Researcher: The target is an SH3 domain-containing protein from Clostridioides difficile: MEKKNYIGNIRTNGLSLELRNDRTLESKIITTIPDGFKVEVCYNVGKWARVNIDKNEKRYSGYVYNQYIEEYLGL

The starting antibody Fv, numbered sequentially along each chain, is: VH: QVQLQESGPGLVKPSETLSLTCAVSGYSVSGGLNWGWIRQPPGKGLEWIGSINSSGRTKYNPSLKSRVTISVDTSKNQFSLKLSSVTAADTAVYYCAGRSDVSLKTQNWGQGTLVTVSS VL: QSVLTQPPSVSAAPGQKVTISCSGSSSKLEVEYMSWYQQLPGTAPKLLIYDNSKRASGIPDRFSGSKSGTSATLGITGLQTGDEADYYCGTYDIDLGDVFGGGTKLEIK

Here is the predicted structure of the unmutated complex.
Amino acid sequence: MEKKNYIGNIRTNGLSLELRNDRTLESKIITTIPDGFKVEVCYNVGKWARVNIDKNEKRYSGYVYNQYIEEYLGL
Amino acid sequence: QVQLQESGPGLVKPSETLSLTCAVSGYSVSGGLNWGWIRQPPGKGLEWIGSINSSGRTKYNPSLKSRVTISVDTSKNQFSLKLSSVTAADTAVYYCAGRSDVSLKTQNWGQGTLVTVSS
Amino acid sequence: QSVLTQPPSVSAAPGQKVTISCSGSSSKLEVEYMSWYQQLPGTAPKLLIYDNSKRASGIPDRFSGSKSGTSATLGITGLQTGDEADYYCGTYDIDLGDVFGGGTKLEIK
């Protein structure tokens, strides 16, 4: 009820990150997320984060490793 | 009805520490996304100073980083700015601002307070 | 490093439309999200647009935003005398934090 998603940015040192449909490296790649890209983090399970992104005016949801997410600390 | 209000001395002597407080009403400071400080020298543009999140992590403008401390006081529902070793270049209107919503569609600002650095 | 450039001023007549540009040289801007702020005389900035094109809460649809590559545009239609203000673009850079453009003064003539 007061539990809220949070905002983060991908930090991969210039590489794109794969957004996956399940919590495994064998699952389908939905799209890629550029370094620096903003993500909305819904929850974490182990080393995986469930995220939402808006890319090319489309909204995607899926999983990435949470080690690549830096917390958003802007306005 | 989230409201933010800056308070603190309007005049600070060179080399001293500028200290401001932002009182948050209508929402818990611990429940917000990010709280931050922005300044605007008279007649000039906006400059982000830094922000703090709900977990206590901070990020500061690299040009100011060595002189800036932002902190939260949950018992008073406030967050604060300290800027050390001030000079006349630090004269500005100082705003506090924050967000309570991860969608980013809402952002609340204080009215601003002028701080003059003068001997 | 992101440096956001805006024209110093623009002008238009009441009832007309105007666009305000914001551009930078860093390729990081291709993936960063642009925000737009209105600052009426003597007041704090107010968020108009976030995430390139989304209107903030309570902002009428005559304010619009777009972004292509490293350039962004704020559009204002149906100009009113109350729109006379300074307008700033801004973005969040993961290394620099929030970065603002220099501001554009809108004059209604």

Modeller: The structures and binding effects are computed rather than measured, so they may be mistaken.

Researcher: In the first round, is binding diminished by VH D101K?

Modeller: No, predicted binding is enhanced, and this becomes the baseline. The aspartate has no stable contact, whereas the lysine's backbone hydrogen-bonds to that of target I7. VH L104 also reaches I7, though VH R57 loses its salt bridge to target E71. Since the new bond involves only backbone, the replacement may help by repositioning the loop.

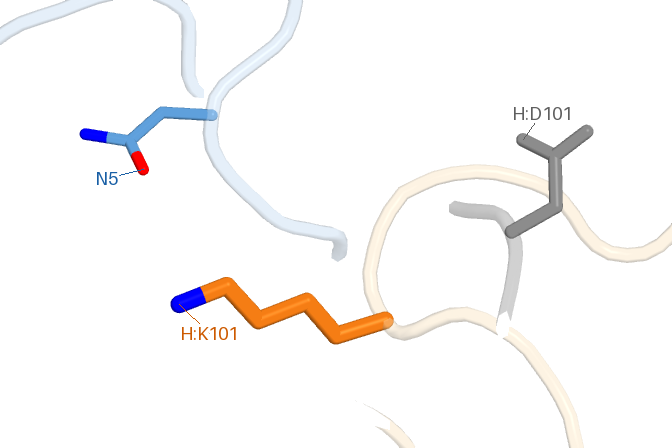
VH D101K near target N5, with the old binder overlaid on the new pose, old side chain gray, new orange and target blue. Only one of the repeated predictions is pictured each time, with dashes for its possible hydrogen bonds; the description keeps to bonds found in a majority of the models.

Researcher: Does VL D51S make this a weaker binder?

Modeller: Yes, far weaker in the prediction, so the baseline stands. This CDR-L2 aspartate forms a salt bridge with target K38, while neutral serine holds no contact. That charge pair appears important.

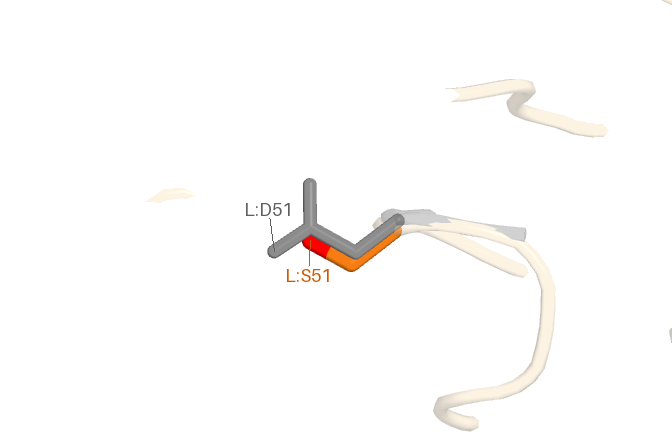
VL D51S, with the old binder overlaid on the new pose.

Researcher: Is the effect of VH L104T + VL D95E on affinity positive, negative or null?

Modeller: Strongly negative, as modelled. In CDR-H3, leucine rests against target I7 and Y72, and the smaller, polar threonine gives up both. Glutamate preserves the salt bridge to target R11, although VL I94 loses its backbone bond there. Either replacement could contribute.

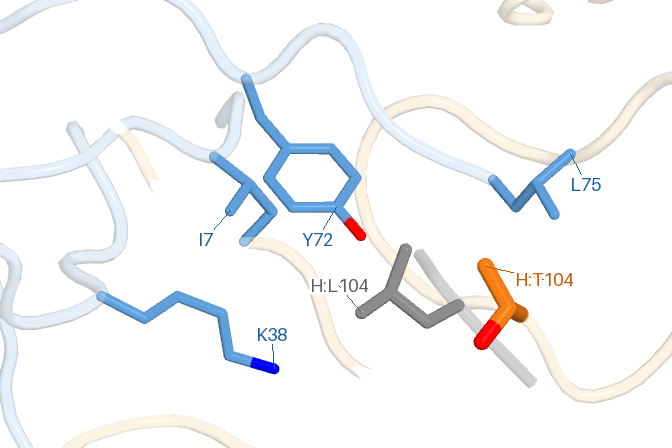
VH L104T with target I7, K38, Y72 and L75.

Researcher: Estimate whether VH Q107I + VL V31A + VL D98T improves, impairs or maintains binding.

Modeller: It likely maintains it, and the baseline is unchanged. Isoleucine packs against target L75, which glutamine only grazes. Alanine keeps target F37 but loses P34, and threonine keeps the bond to L75's backbone but loses target G74. Gains and losses may cancel.

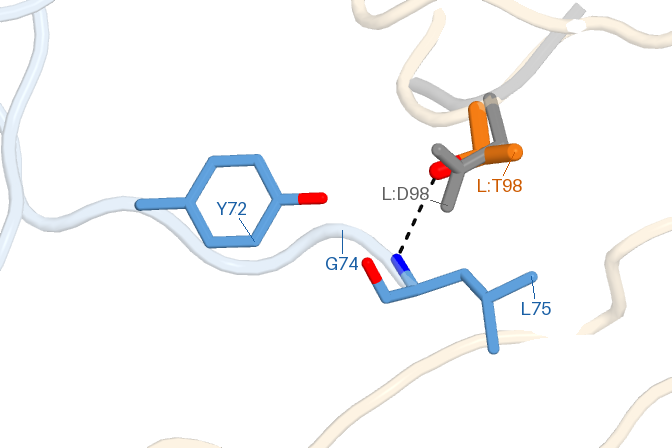
VL D98T with target Y72, G74 and L75.

Researcher: Does VH R99T + VH V102W + VL I94W disrupt association?

Modeller: Yes, predicted association suffers. Threonine retains target L75 but loses arginine's hydrogen bonds to the Y72 and G74 backbone. VH W102 extends contact from target N5 to K4 and Y6, while VL W94 adds target E70 but forfeits the backbone bond to R11. The added contacts seem insufficient compensation.

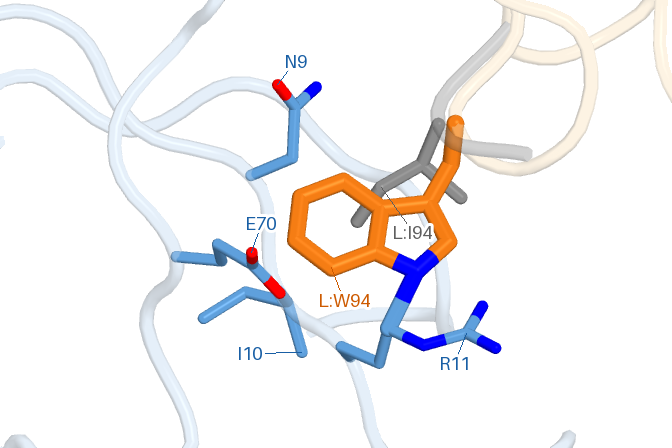
VL I94W with target N9, I10, R11 and E70.

Researcher: Is binding diminished with VH N53R + VH S103F + VL V31E?

Modeller: Yes, it is predicted to fall. Arginine turns a hydrogen bond with target E71 into a salt bridge, and phenylalanine finds no partner where serine brushes target I7. Glutamate, like valine, lies against target P34 and F37. Charge on that nonpolar patch may be costly, but the contacts offer no clear explanation.

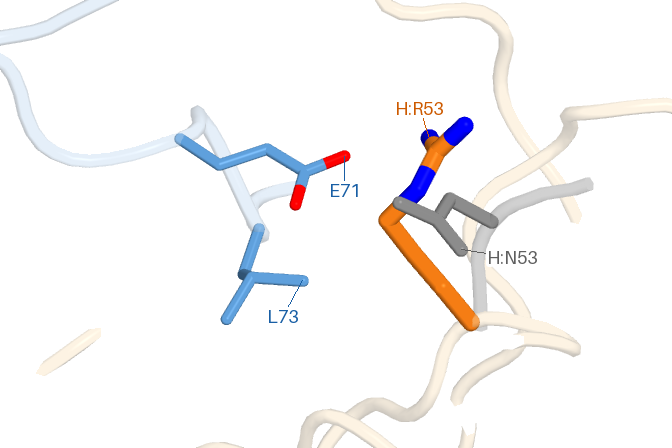
VH N53R with target E71 and L73.

Researcher: Would VH N34S + VL Y92V + VL D98T make a weaker binder?

Modeller: Yes, a much weaker one is expected. The CDR-L3 tyrosine touches target N9, Y72, L73 and G74 and bonds to L73's backbone, whereas valine reaches only G74. Serine gains contacts with target Y72 and G74, and threonine still bonds to L75, so losing the tyrosine is the likeliest cause.

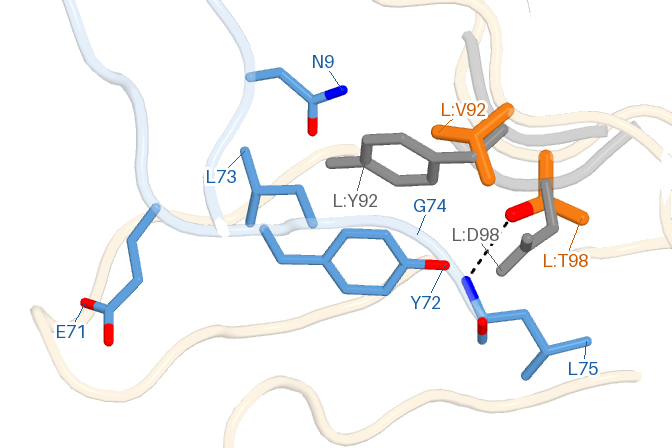
VL Y92V + VL D98T with target N9 and E71 through L75.

Researcher: Is VH R57L + VL K28R positive, negative or null for affinity?

Modeller: Positive in the prediction, and both join the baseline. In CDR-H2, leucine keeps arginine's contact with target L73, matching its nonpolar character. In CDR-L1, the new arginine forms a salt bridge to target D35, where lysine has no lasting partner. Their contributions cannot be separated.

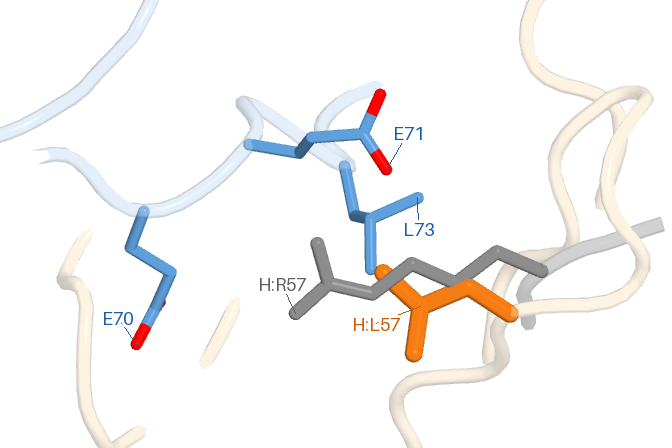
VH R57L with target E70, E71 and L73.

Researcher: Would you expect VH S51M + VH V102Y + VL Y33V to improve, impair or maintain binding?

Modeller: It likely improves it, and all three carry forward. Methionine trades serine's bond to the target L73 backbone for packing along L73, G74 and L75. VH Y102 covers target K4, N5 and Y6, which valine merely skims, and VL V33 retains contact with target K38. Broader packing may outweigh the lost hydrogen bonds, including those from VH N34.

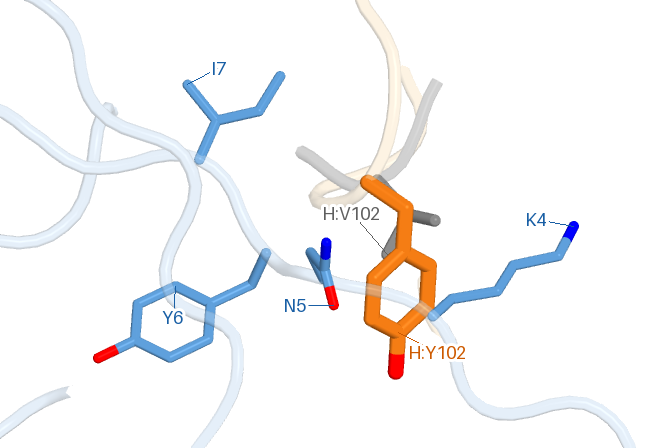
VH V102Y with target K4, N5, Y6 and I7.

Researcher: Does VH L104P + VH Q107R disrupt association?

Modeller: Yes, modelled association weakens. Arginine adds a bond to the target L75 backbone, but proline abandons leucine's contacts with target I7, K38 and Y72. VH R99 also loses its hydrogen bonds, perhaps because proline reshapes CDR-H3.

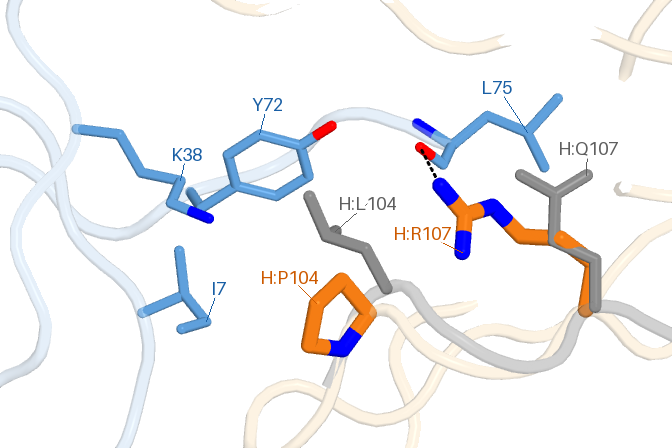
VH L104P + VH Q107R with target I7, K38, Y72 and L75.

Researcher: Is binding diminished by VH N34I + VL R28K + VL V31W?

Modeller: Yes, according to the prediction. Isoleucine gains packing against target L73, and tryptophan meets the same target P34 and F37 as valine. Reverting to lysine removes the salt bridge to target D35, a plausible cause, though packing around target K38 also recedes.

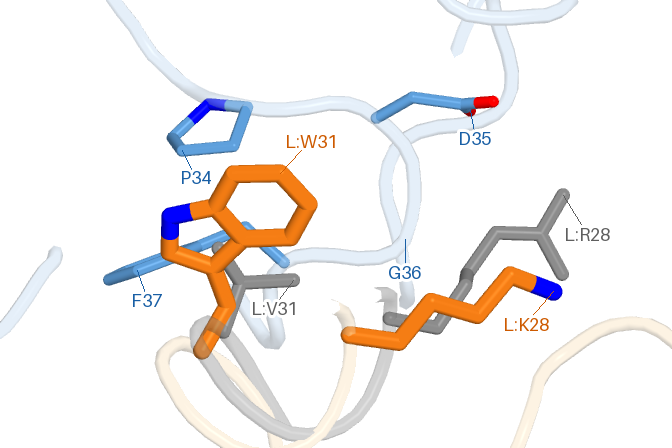
VL V31W + VL R28K with target P34, D35, G36 and F37.

Researcher: Does VH A97G + VL D51S + VL D98P leave a weaker binder?

Modeller: Yes, far weaker as computed. Glycine loses a marginal contact with target L75, and proline keeps its packing there but drops aspartate's hydrogen bond. Serine again breaks the salt bridge to target K38, which the second round suggests could suffice.

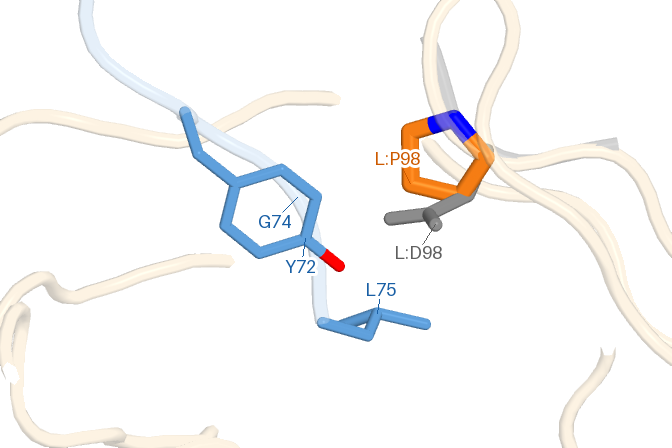
VL D98P with target Y72, G74 and L75.

Researcher: Is the effect of VH R99I + VH Y102T positive, negative or null?

Modeller: Sharply negative for predicted affinity. Arginine's hold on target Y72, G74 and L75 disappears, as does tyrosine's on K4, N5 and Y6. Both shorter side chains appear unable to reach the target.

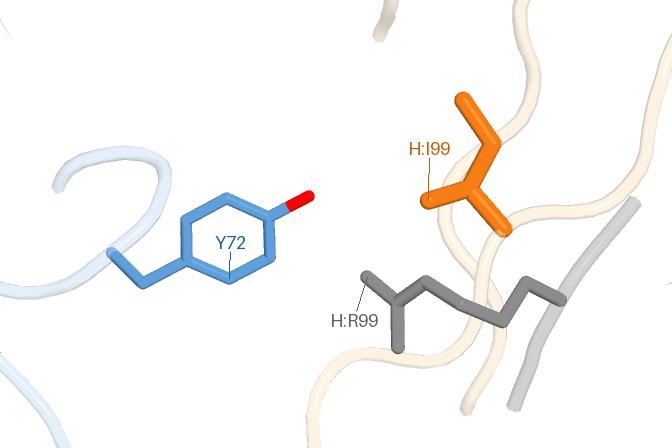
VH R99I near target Y72, with the old binder overlaid on the new pose.

Researcher: Estimate whether VH R99K improves, impairs or maintains binding.

Modeller: It likely maintains it, so the baseline keeps arginine. Lysine lacks arginine's hydrogen bonds to the target backbone yet lies along Y72, G74 and L75. Length, perhaps with positive charge, seems to matter more than those particular bonds.

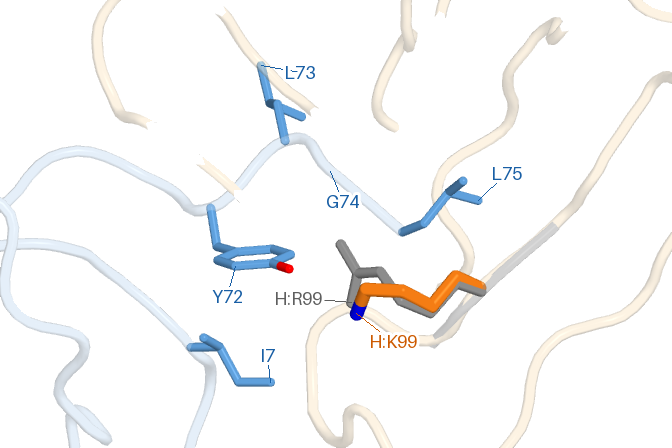
VH R99K with target I7 and Y72 through L75.

Researcher: Does VH N53V + VH Y102S + VL D98E disrupt association?

Modeller: Yes, severe disruption is predicted. Valine cannot supply asparagine's hydrogen bond to target E71, and serine hardly reaches the target K4–Y6 stretch that tyrosine covers. Glutamate preserves aspartate's contacts with target G74 and L75, so suspicion falls on the VH replacements.

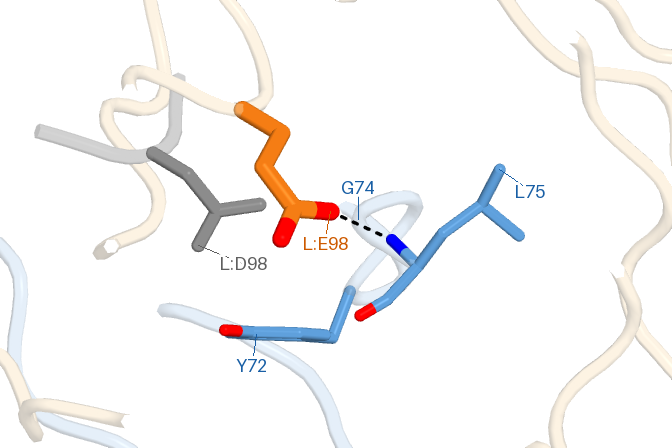
VL D98E with target Y72, G74 and L75.

Researcher: Is binding diminished with VH S103I + VL I94N?

Modeller: Yes, it is predicted to drop greatly. In the baseline, VH S103 grazes target I7, while VL I94 lies against target N9, R11 and G36 and bonds to R11 through its backbone. Losing that nonpolar side chain could hurt, but the variant cannot be placed reliably, so its contacts are unknown.

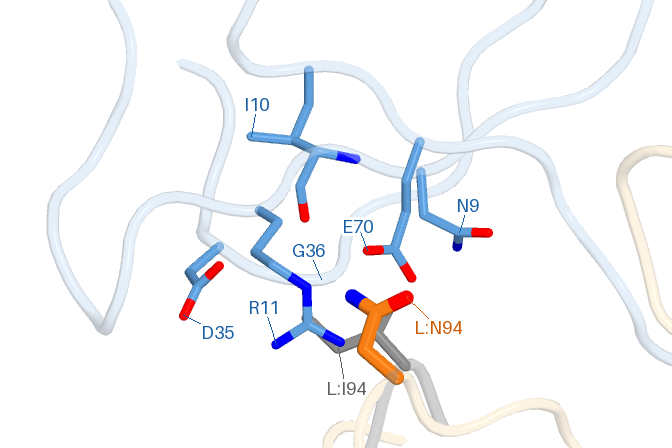
VL I94N overlaid on the baseline pose, with target N9, I10, R11, D35, G36 and E70.

Researcher: Which design is best overall?

Modeller: The ninth round's, with predicted binding far better than the start. It carries VH S51M + R57L + D101K + V102Y and VL K28R + Y33V: VH: QVQLQESGPGLVKPSETLSLTCAVSGYSVSGGLNWGWIRQPPGKGLEWIGMINSSGLTKYNPSLKSRVTISVDTSKNQFSLKLSSVTAADTAVYYCAGRSKYSLKTQNWGQGTLVTVSS VL: QSVLTQPPSVSAAPGQKVTISCSGSSSRLEVEVMSWYQQLPGTAPKLLIYDNSKRASGIPDRFSGSKSGTSATLGITGLQTGDEADYYCGTYDIDLGDVFGGGTKLEIK

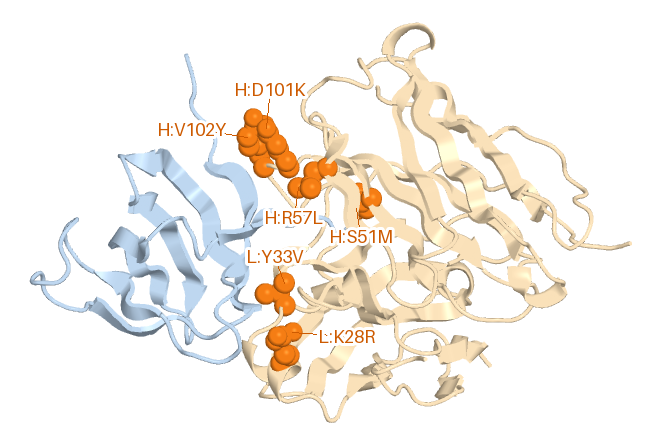
The final complex, with the target pale blue, the binder pale orange and changed side chains as orange spheres.

Researcher: What does this target want from a binder?

Modeller: The predictions favor enclosing its Y72–L75 tail with aromatic VL Y92, a long, positive side chain at VH 99 and a hydrogen-bonding residue at VL 98. Along target K4–I7, they favor VH K101 over aspartate, with nonpolar VH L104 and aromatic VH Y102. Nonpolar VH M51 and L57 suit target L73.

They also favor complementary polar partners: VL D51 for target K38, VL R28 for D35 and VH N53 for E71. They disfavor removing those pairings, substantially shortening VH 99, 102 or 104 or VL 92, and disturbing VL I94 beside target R11. Only VH D101K, VH R99K and VL D51S appear alone, so the other preferences are inferred from combined replacements.